Shaping a minibinder for a bacterial DUF4365 protein

The surface this binder covers combines an exposed strand edge, a patch of aromatic side chains and a rim of lysines and arginines. It belongs to a bacterial DUF4365 domain-containing protein. All structures and binding effects here are computed estimates that only experiments could confirm.

Target sequence: MKNLKQKAGHYEIQGETIAKFEFFDHGFNPYSRYLDIEKIDLILRRRQGQQVQYIEVQVKYGTLFNCGSKWEQLNFDLTSWRFFSLEEFSRPVSKDLFLAYVLSHPSGYKGDIFIFPVKVFQKLILASTRVQTKKGPKARMNISHCILDDRWYLRKQNGFTELTKETVLDVTKYRRNFGLKP

Starting binder: MKIFELDMDDDDIEAMEELAAAYFRNDGDIDDPEVRPRLERLARRIFGDNPTPADKQKIVAVVRNG

The two are predicted to dock like this:
Amino acid sequence: MKNLKQKAGHYEIQGETIAKFEFFDHGFNPYSRYLDIEKIDLILRRRQGQQVQYIEVQVKYGTLFNCGSKWEQLNFDLTSWRFFSLEEFSRPVSKDLFLAYVLSHPSGYKGDIFIFPVKVFQKLILASTRVQTKKGPKARMNISHCILDDRWYLRKQNGFTELTKETVLDVTKYRRNFGLKP
Amino acid sequence: MKIFELDMDDDDIEAMEELAAAYFRNDGDIDDPEVRPRLERLARRIFGDNPTPADKQKIVAVVRNG
Repeated sequence: MKNLKQKAGHYEIQGETIAKFEFFDHGFNPYSRYLDIEKIDLILRRRQGQQVQYIEVQVKYGTLFNCGSKWEQLNFDLTSWRFFSLEEFSRPVSKDLFLAYVLSHPSGYKGDIFIFPVKVFQKLILASTRVQTKKGPKARMNISHCILDDRWYLRKQNGFTELTKETVLDVTKYRRNFGLKP
Repeated sequence: MKIFELDMDDDDIEAMEELAAAYFRNDGDIDDPEVRPRLERLARRIFGDNPTPADKQKIVAVVRNG
């Protein structure tokens, strides 16, 4: 069995490494930072005409699992479940800050990287359920894949049978969003 | 929105994420042999050596509640 501390450190390094290669493959020069004061893992450099763009990226990693519940399996084959800090993601941010959320199966990474403007990610956190911990409030975030329409959804609740505005938010356009669209 | 207070450090948060993963891959069965021991261990970490059923239900509610 994997050591929990070793597993967590492995996934953080794996997430940053995957994101770096993915951005490189999509026309960016990715640079890692030594200083993690502002929770920025990568700086992306790209030339567009006469201008050089710098884009700041925060990287997060999560694990995908096969859905086990009958209610989940009505719509979804895969899900992820992770806490995120509301305090960390409640601050005003620039439009040039992005979050790369790398989701990987136990069998390996299969291209499931989501690139959100951080303002969009903040909306996903607000749509998620909450728990209060001694480290502050956390969002309980589920992102799931529907095999029938090949779309990805933030789940706003559990125990539903229909995909509606009340039960899900469609996040598919952020999967592999190397165009950095809003 | 229901807010649950759990006194968790970073290791407890990670254990909660692993408990949820086990729960989901086992058809949402909190009593599954892969799931139940993880719940019991996490409850002891958060609430001490003799967690009550109500203590464990707080953890279950966070895992189940959407």

The 66-residue binder pairs its short strand with the target's strand around Gln132, lays its first helix across target Trp81 and Phe83, and brings the end of its third helix to target Arg140. All replacements are in the binder. Each variant is built on and compared with the template, the best design so far.

Q: What do Asp7Asn and Met16Phe do?

A: The variant ranks worse and has no reliable placement on the target. In the template, loop residue Asp7 forms a salt bridge with target Lys134, and Met16 in the first helix lies against target Trp81 and Phe83. Asparagine removes the charge, while a rigid ring may fit less easily than flexible methionine.

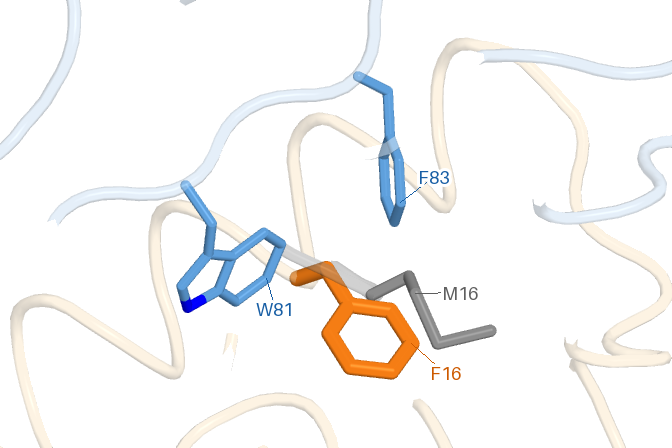
Met16Phe beside target Trp81 and Phe83, with the old side chain gray, the new one orange and target residues blue. Here and below, any dashes link polar atoms that lie close in one sampled model; a bond that most other predictions lack is treated as absent in the text.

Q: How do Glu5Asp, Phe24Lys, Val63Ile and Gly66Ala fare?

A: They are expected to hurt, and the binding mode becomes uncertain. Glu5, Val63 and Gly66 only graze the target, whereas Phe24 in the first helix rests on target Trp81. Trading that ring for a charged chain is a plausible cause, though it is not isolated.

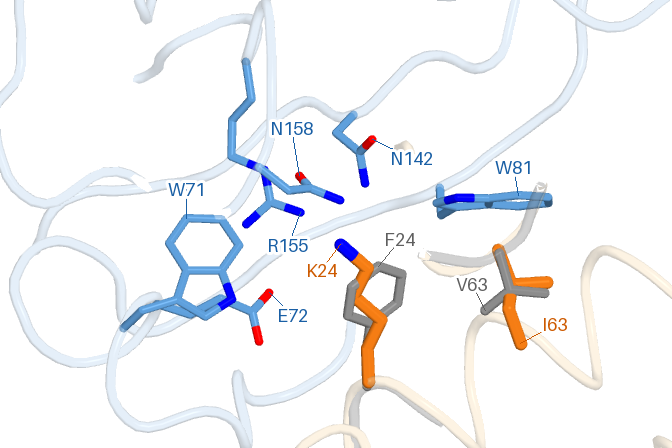
Phe24Lys and Val63Ile overlaid on the template's pose, near target Trp71, Glu72, Trp81 and Asn158.

Q: What about Asp7Pro with Asp10Leu?

A: This is a poorer predicted binder, with no dependable docking position. Asp7 and Asp10, where the first helix begins, pair with target Lys134 and Lys135 respectively. Neither new residue can form a salt bridge, and proline also constrains the loop.

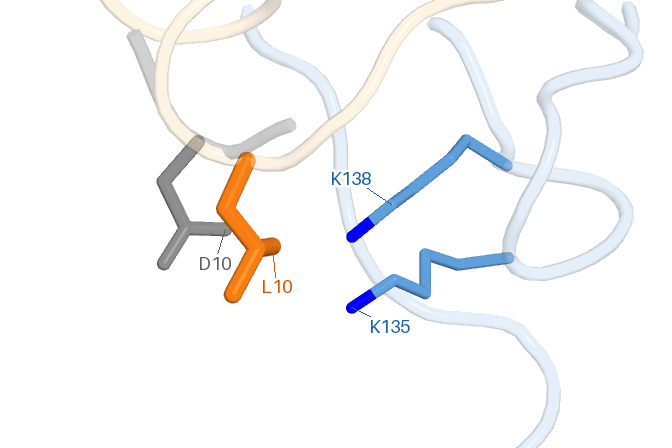
Asp10Leu near target Lys135 and Lys138.

Q: What follows from Met1Pro, Ile3Thr, Phe4Tyr and Ile13Val?

A: A large predicted gain, and this variant becomes the template. On the strand, Thr3 settles against target Arg130. Tyr4 keeps phenylalanine's contact with target Val131 and backbone bond to Gln132, adding contact with Thr129 and a backbone bond to Arg130. Pro1 touches the target more lightly than methionine, and the smaller Val13 keeps target Phe83 but leaves Lys138. Better strand pairing may explain the gain, although the replacements share the credit.

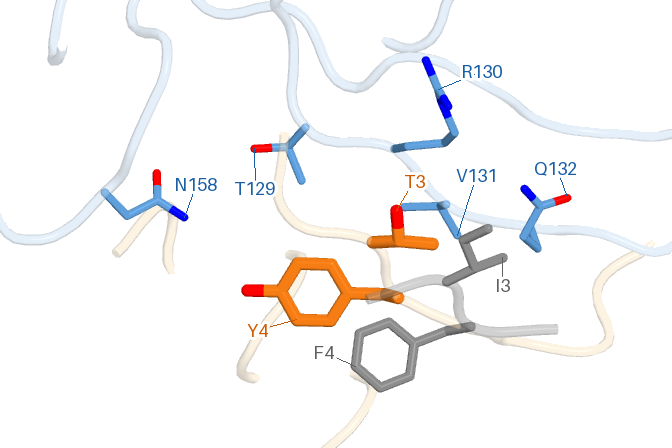
Phe4Tyr and Ile3Thr beside target Thr129, Arg130, Val131 and Gln132.

Q: How does Tyr4Leu with Asp9Leu compare?

A: It ranks far worse and cannot be placed with confidence. Loop residue Asp9 only brushes target Lys134, while Tyr4 lies on target Thr129 and Val131. Leucine can make the same backbone bonds, so the missing ring or the loop's lost charge may be responsible.

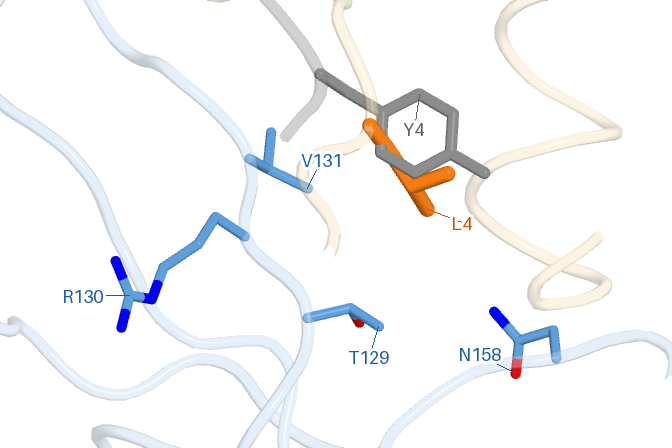
Tyr4Leu near target Thr129, Arg130, Val131 and Asn158.

Q: And Glu18Gln with Tyr23His?

A: These first-helix replacements are predicted to be very damaging. Neutral Gln18 gives up glutamate's salt bridge to target Lys7, and His23 loses tyrosine's faint touch on target Ser69. Such small contact changes hardly explain the size of the drop.

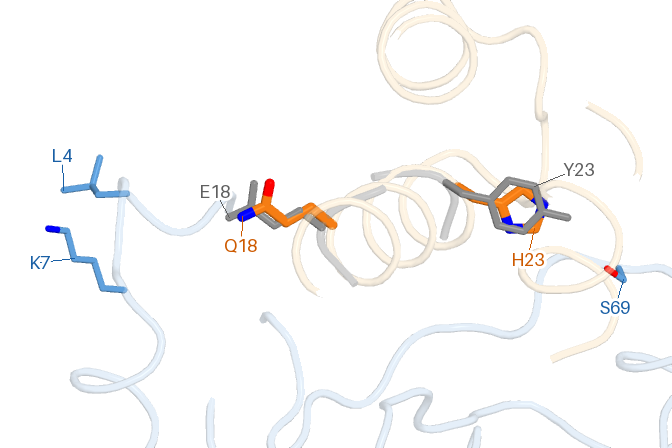
Glu18Gln and Tyr23His with target Leu4, Lys7 and Ser69.

Q: What comes of Glu5Asp, Met16Leu, Glu17Leu and Val62His?

A: A large predicted loss. The shorter Asp5 no longer reaches target Gln132. Leu16 keeps methionine's aromatic partners, but Leu17 loses glutamate's contacts with target Arg82 and Phe83, including a hydrogen bond to the Phe83 backbone that leucine's side chain cannot make. In the third helix, His62 loses valine's contact with target Trp81. Binder Leu6 also drops its backbone bond to target Gln132, suggesting a loosened strand.

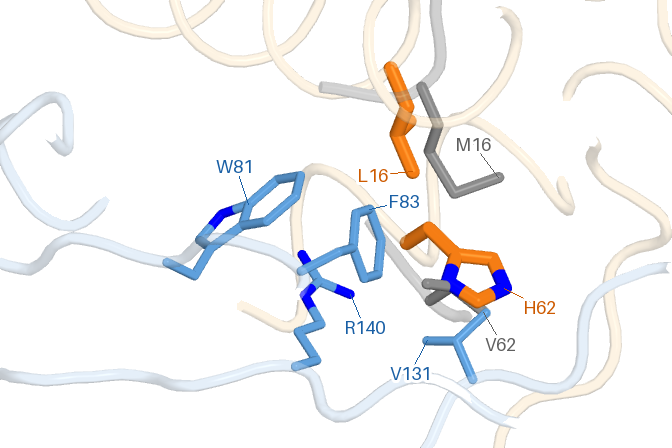
Val62His and Met16Leu with target Trp81, Phe83, Val131 and Arg140.

Q: Where do Val13Ile and Asp27Ala rank?

A: Far below the template. The restored Ile13 touches target Lys138 as well as Phe83, and binder Asp10 loses the salt bridge it makes to Lys138 in the template. The extra methyl group may crowd that lysine. However, Ala27 also removes a charge from a loop skimming target Gly68, so the cause is unsettled.

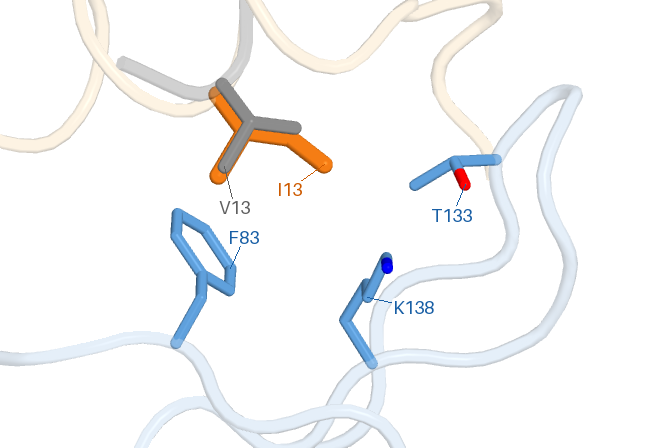
Val13Ile beside target Phe83, Thr133 and Lys138.

Q: What happens with Met16Leu and Gly66Thr?

A: The result is a much poorer predicted binder with an unresolved position. Met16 lies on target Trp81 and Phe83, and terminal Gly66 grazes target Asn158. Leu16 kept those aromatic contacts in an earlier variant, so the added bulk at the chain's end may contribute.

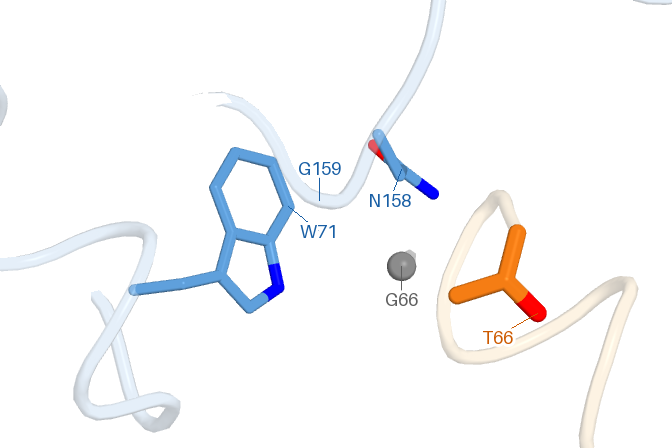
Gly66Thr near target Trp71, Asn158 and Gly159.

Q: How do Met8Phe, Asp10Glu, Asp11Ala and Phe24Ile perform?

A: They are expected to hurt badly, and no trustworthy complex emerges. In the template, loop residue Met8 lies against target Thr133, Asp10 pairs with target Lys138, and Phe24 covers target Phe65, Thr79 and Trp81. Asp11 has no lasting contact. Glutamate keeps the charge but changes its reach, and isoleucine lacks a flat aromatic face.

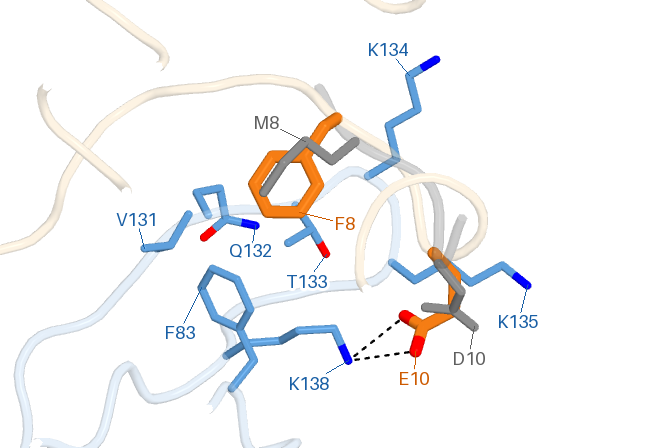
Met8Phe and Asp10Glu near target Phe83, Thr133, Lys134, Lys135 and Lys138.

Q: What is the effect of Asp7His, Glu17Gln, Phe24Ala and Val63Asn?

A: The variant ranks far worse, without a credible docked arrangement. It removes the acids beside target Lys134 and Arg82 and puts a polar side chain at position 63, near target Trp81. Alanine would also leave the patch under Phe24 largely uncovered. Any of these could matter.

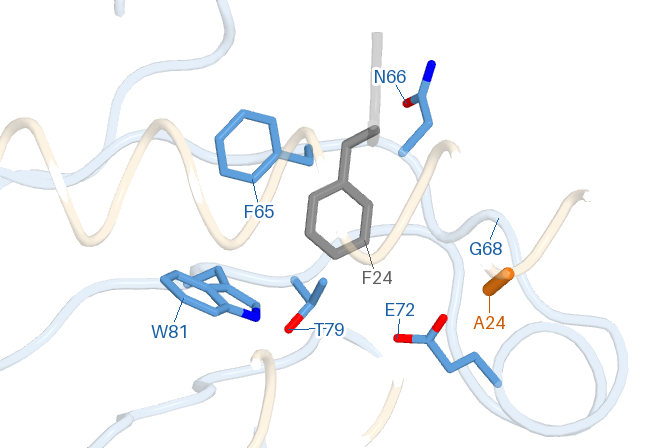
Phe24Ala overlaid on the template's pose, near target Phe65, Glu72, Thr79 and Trp81.

Q: What do Arg64Leu and Asn65Asp bring?

A: A better predicted binder, and both are carried forward. At the end of the third helix, Leu64 brushes target Ser69, as arginine did, and also Trp71. Asp65 exchanges asparagine's hydrogen bonds to target Glu72, Arg140 and Asn142 for contact and a backbone hydrogen bond with Asn158. A more negative tail may suit the basic rim. Binder Glu18 loses its salt bridge to target Lys7, so that pairing appears dispensable.

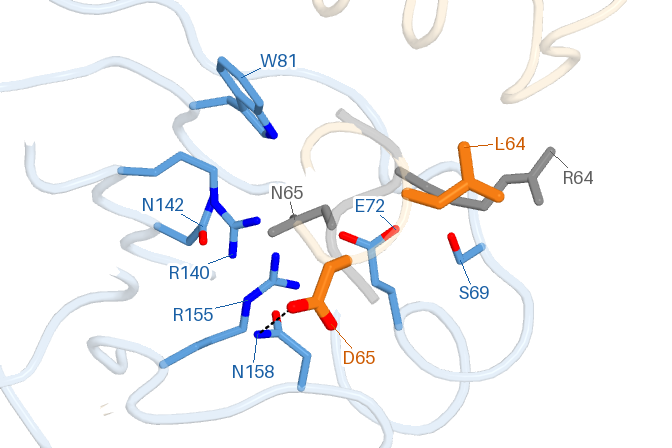
Asn65Asp and Arg64Leu with target Ser69, Glu72, Arg140, Asn142 and Asn158.

Q: How about Asp7Val with Leu64Phe?

A: This pair brings a large predicted loss. Val7 still touches target Lys134, and the bulkier Phe64 only skims the surface. Elsewhere, binder Asp10 switches from target Lys138 to Lys135, Val62 leaves target Trp81, and Asp65 loses its backbone bond to target Asn158. The interface seems to shift at both ends.

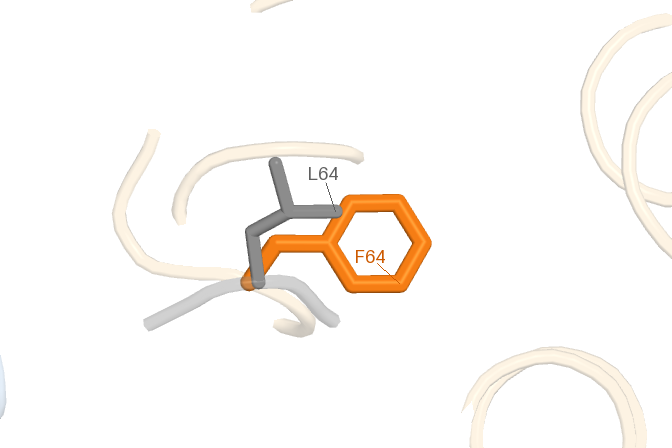
Leu64Phe, with no target residue close enough to be drawn.

Q: What do Lys2Tyr, Glu17Asp, Val62Glu and Val63Leu produce?

A: A variant that ranks much worse and has no well-defined binding mode. Lys2 bonds to target Arg130 through its backbone, and Val63 grazes target Trp81. Aspartate may be too short for Glu17's bond to the target Phe83 backbone, while Glu62 would put a charge where valine meets hydrophobic target Trp81 and Val131.

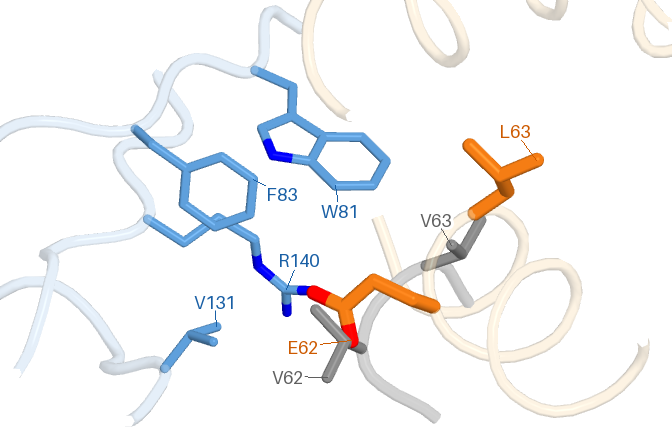
Val62Glu and Val63Leu with target Trp81, Phe83, Val131 and Arg140.

Q: How do Leu6Val and Asp65Asn turn out?

A: They are predicted to be strongly damaging. Val6 keeps the strand's backbone bond to target Gln132 and adds contact with Val131. Asn65 keeps its backbone bond to target Asn158 but packs less against it, and binder Asp10 again moves from target Lys138 to Lys135. This fits a preference for an acid at 65 without isolating it.

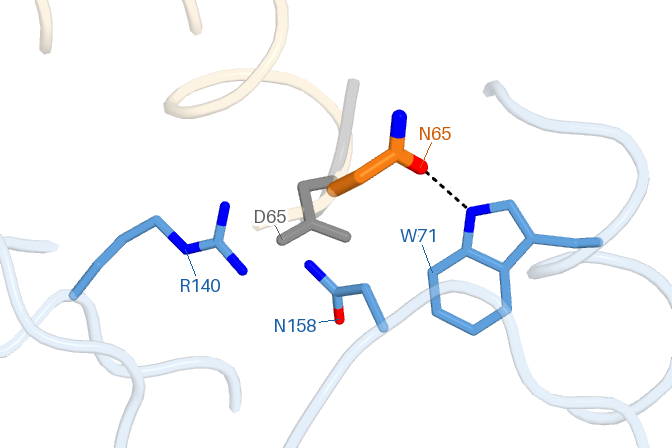
Asp65Asn near target Trp71, Arg140 and Asn158.

Q: What results from Glu17Leu and Phe24Tyr?

A: A far poorer predicted binder. Leu17 still lies against target Trp81, Arg82 and Phe83, but loses the hydrogen bond to the Phe83 backbone. Tyr24 gains a hydrogen bond to target Glu72 yet leaves Trp81, as does binder Val62. The new polar contact apparently cannot offset these losses.

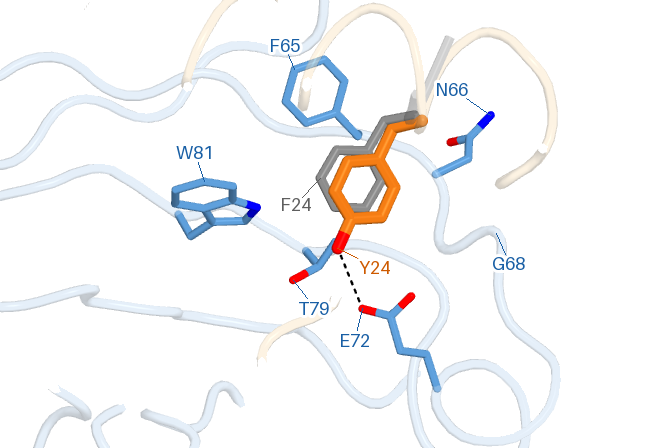
Phe24Tyr with target Phe65, Glu72, Thr79 and Trp81.

Q: What about Asp7Asn with Val63Leu?

A: The combination is predicted to be advantageous and becomes the template. Asn7 eases away from target Lys134, while the longer Leu63 turns valine's faint touch on target Trp81 into packing and a backbone hydrogen bond. Binder Val62 moves from target Trp81 to Phe83, and Leu64 gains a backbone bond to target Asn158. Closer hydrophobic cover is a likely reason. Both replacements appeared earlier in losing variants, showing that a group's outcome need not hold for each member.

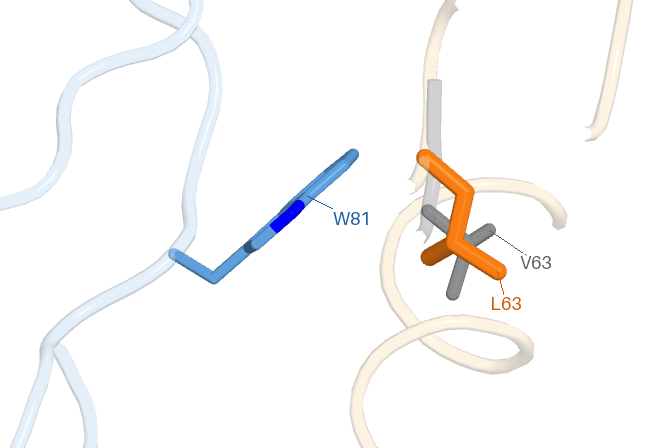
Val63Leu beside target Trp81.

Q: How do Glu5Asp, Phe24Ile, Arg38Gly and Val62Glu compare?

A: They rank far worse, leaving the binder's placement in doubt. Gly38 removes a positive charge near target Lys5, but glycine may weaken the second helix. The others shorten the side chain on target Gln132, take the ring off target Trp81, and introduce a charge beside target Phe83 and Val131.

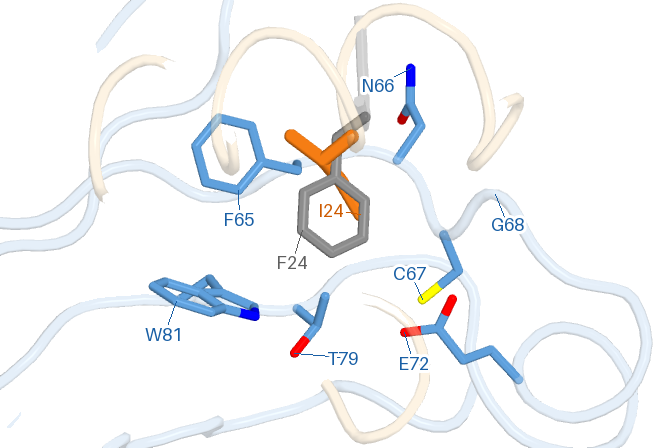
Phe24Ile overlaid on the template's pose, near target Phe65, Glu72, Thr79 and Trp81.

The best design overall carries Met1Pro, Ile3Thr, Phe4Tyr, Asp7Asn, Ile13Val, Val63Leu, Arg64Leu and Asn65Asp. It ranks far better than the start, and its interface is predicted with confidence.

Final binder: PKTYELNMDDDDVEAMEELAAAYFRNDGDIDDPEVRPRLERLARRIFGDNPTPADKQKIVAVLLDG

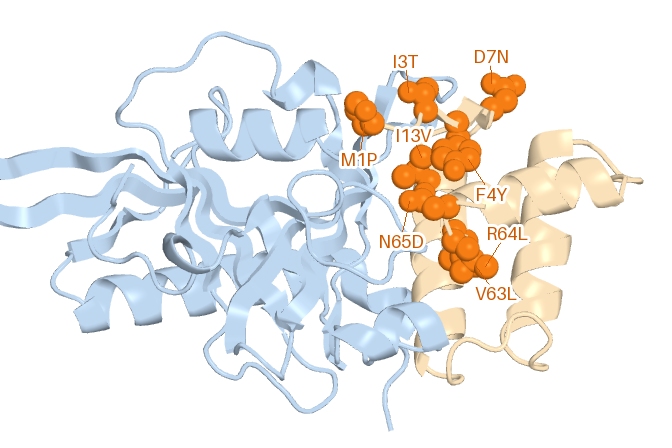
The final complex, with the target pale blue, the binder pale orange and side chains that differ from the start as orange spheres.

For this target, the predictions favor a binder strand whose backbone pairs with target Arg130 and Gln132, carrying Thr3, aromatic Tyr4 and long-reaching Glu5. Over the target's Phe65, Trp81 and Phe83, they favor hydrophobic binder residues: compact Val13 and Val62, flexible Met16, aromatic Phe24 and the longer Leu63. Acids are favored at binder Asp10 for target Lys138, Glu17 for the target Phe83 backbone, and Asp65 by target Asn158, whereas position 7 can do without a charge.

The predictions discourage losing the rings at binder positions 4 and 24, adding a hydroxyl at 24, shortening or neutralizing Glu17, and putting polar or charged side chains at 62. Because replacements always came in groups, these preferences are inferences from recurring patterns and modelled contacts.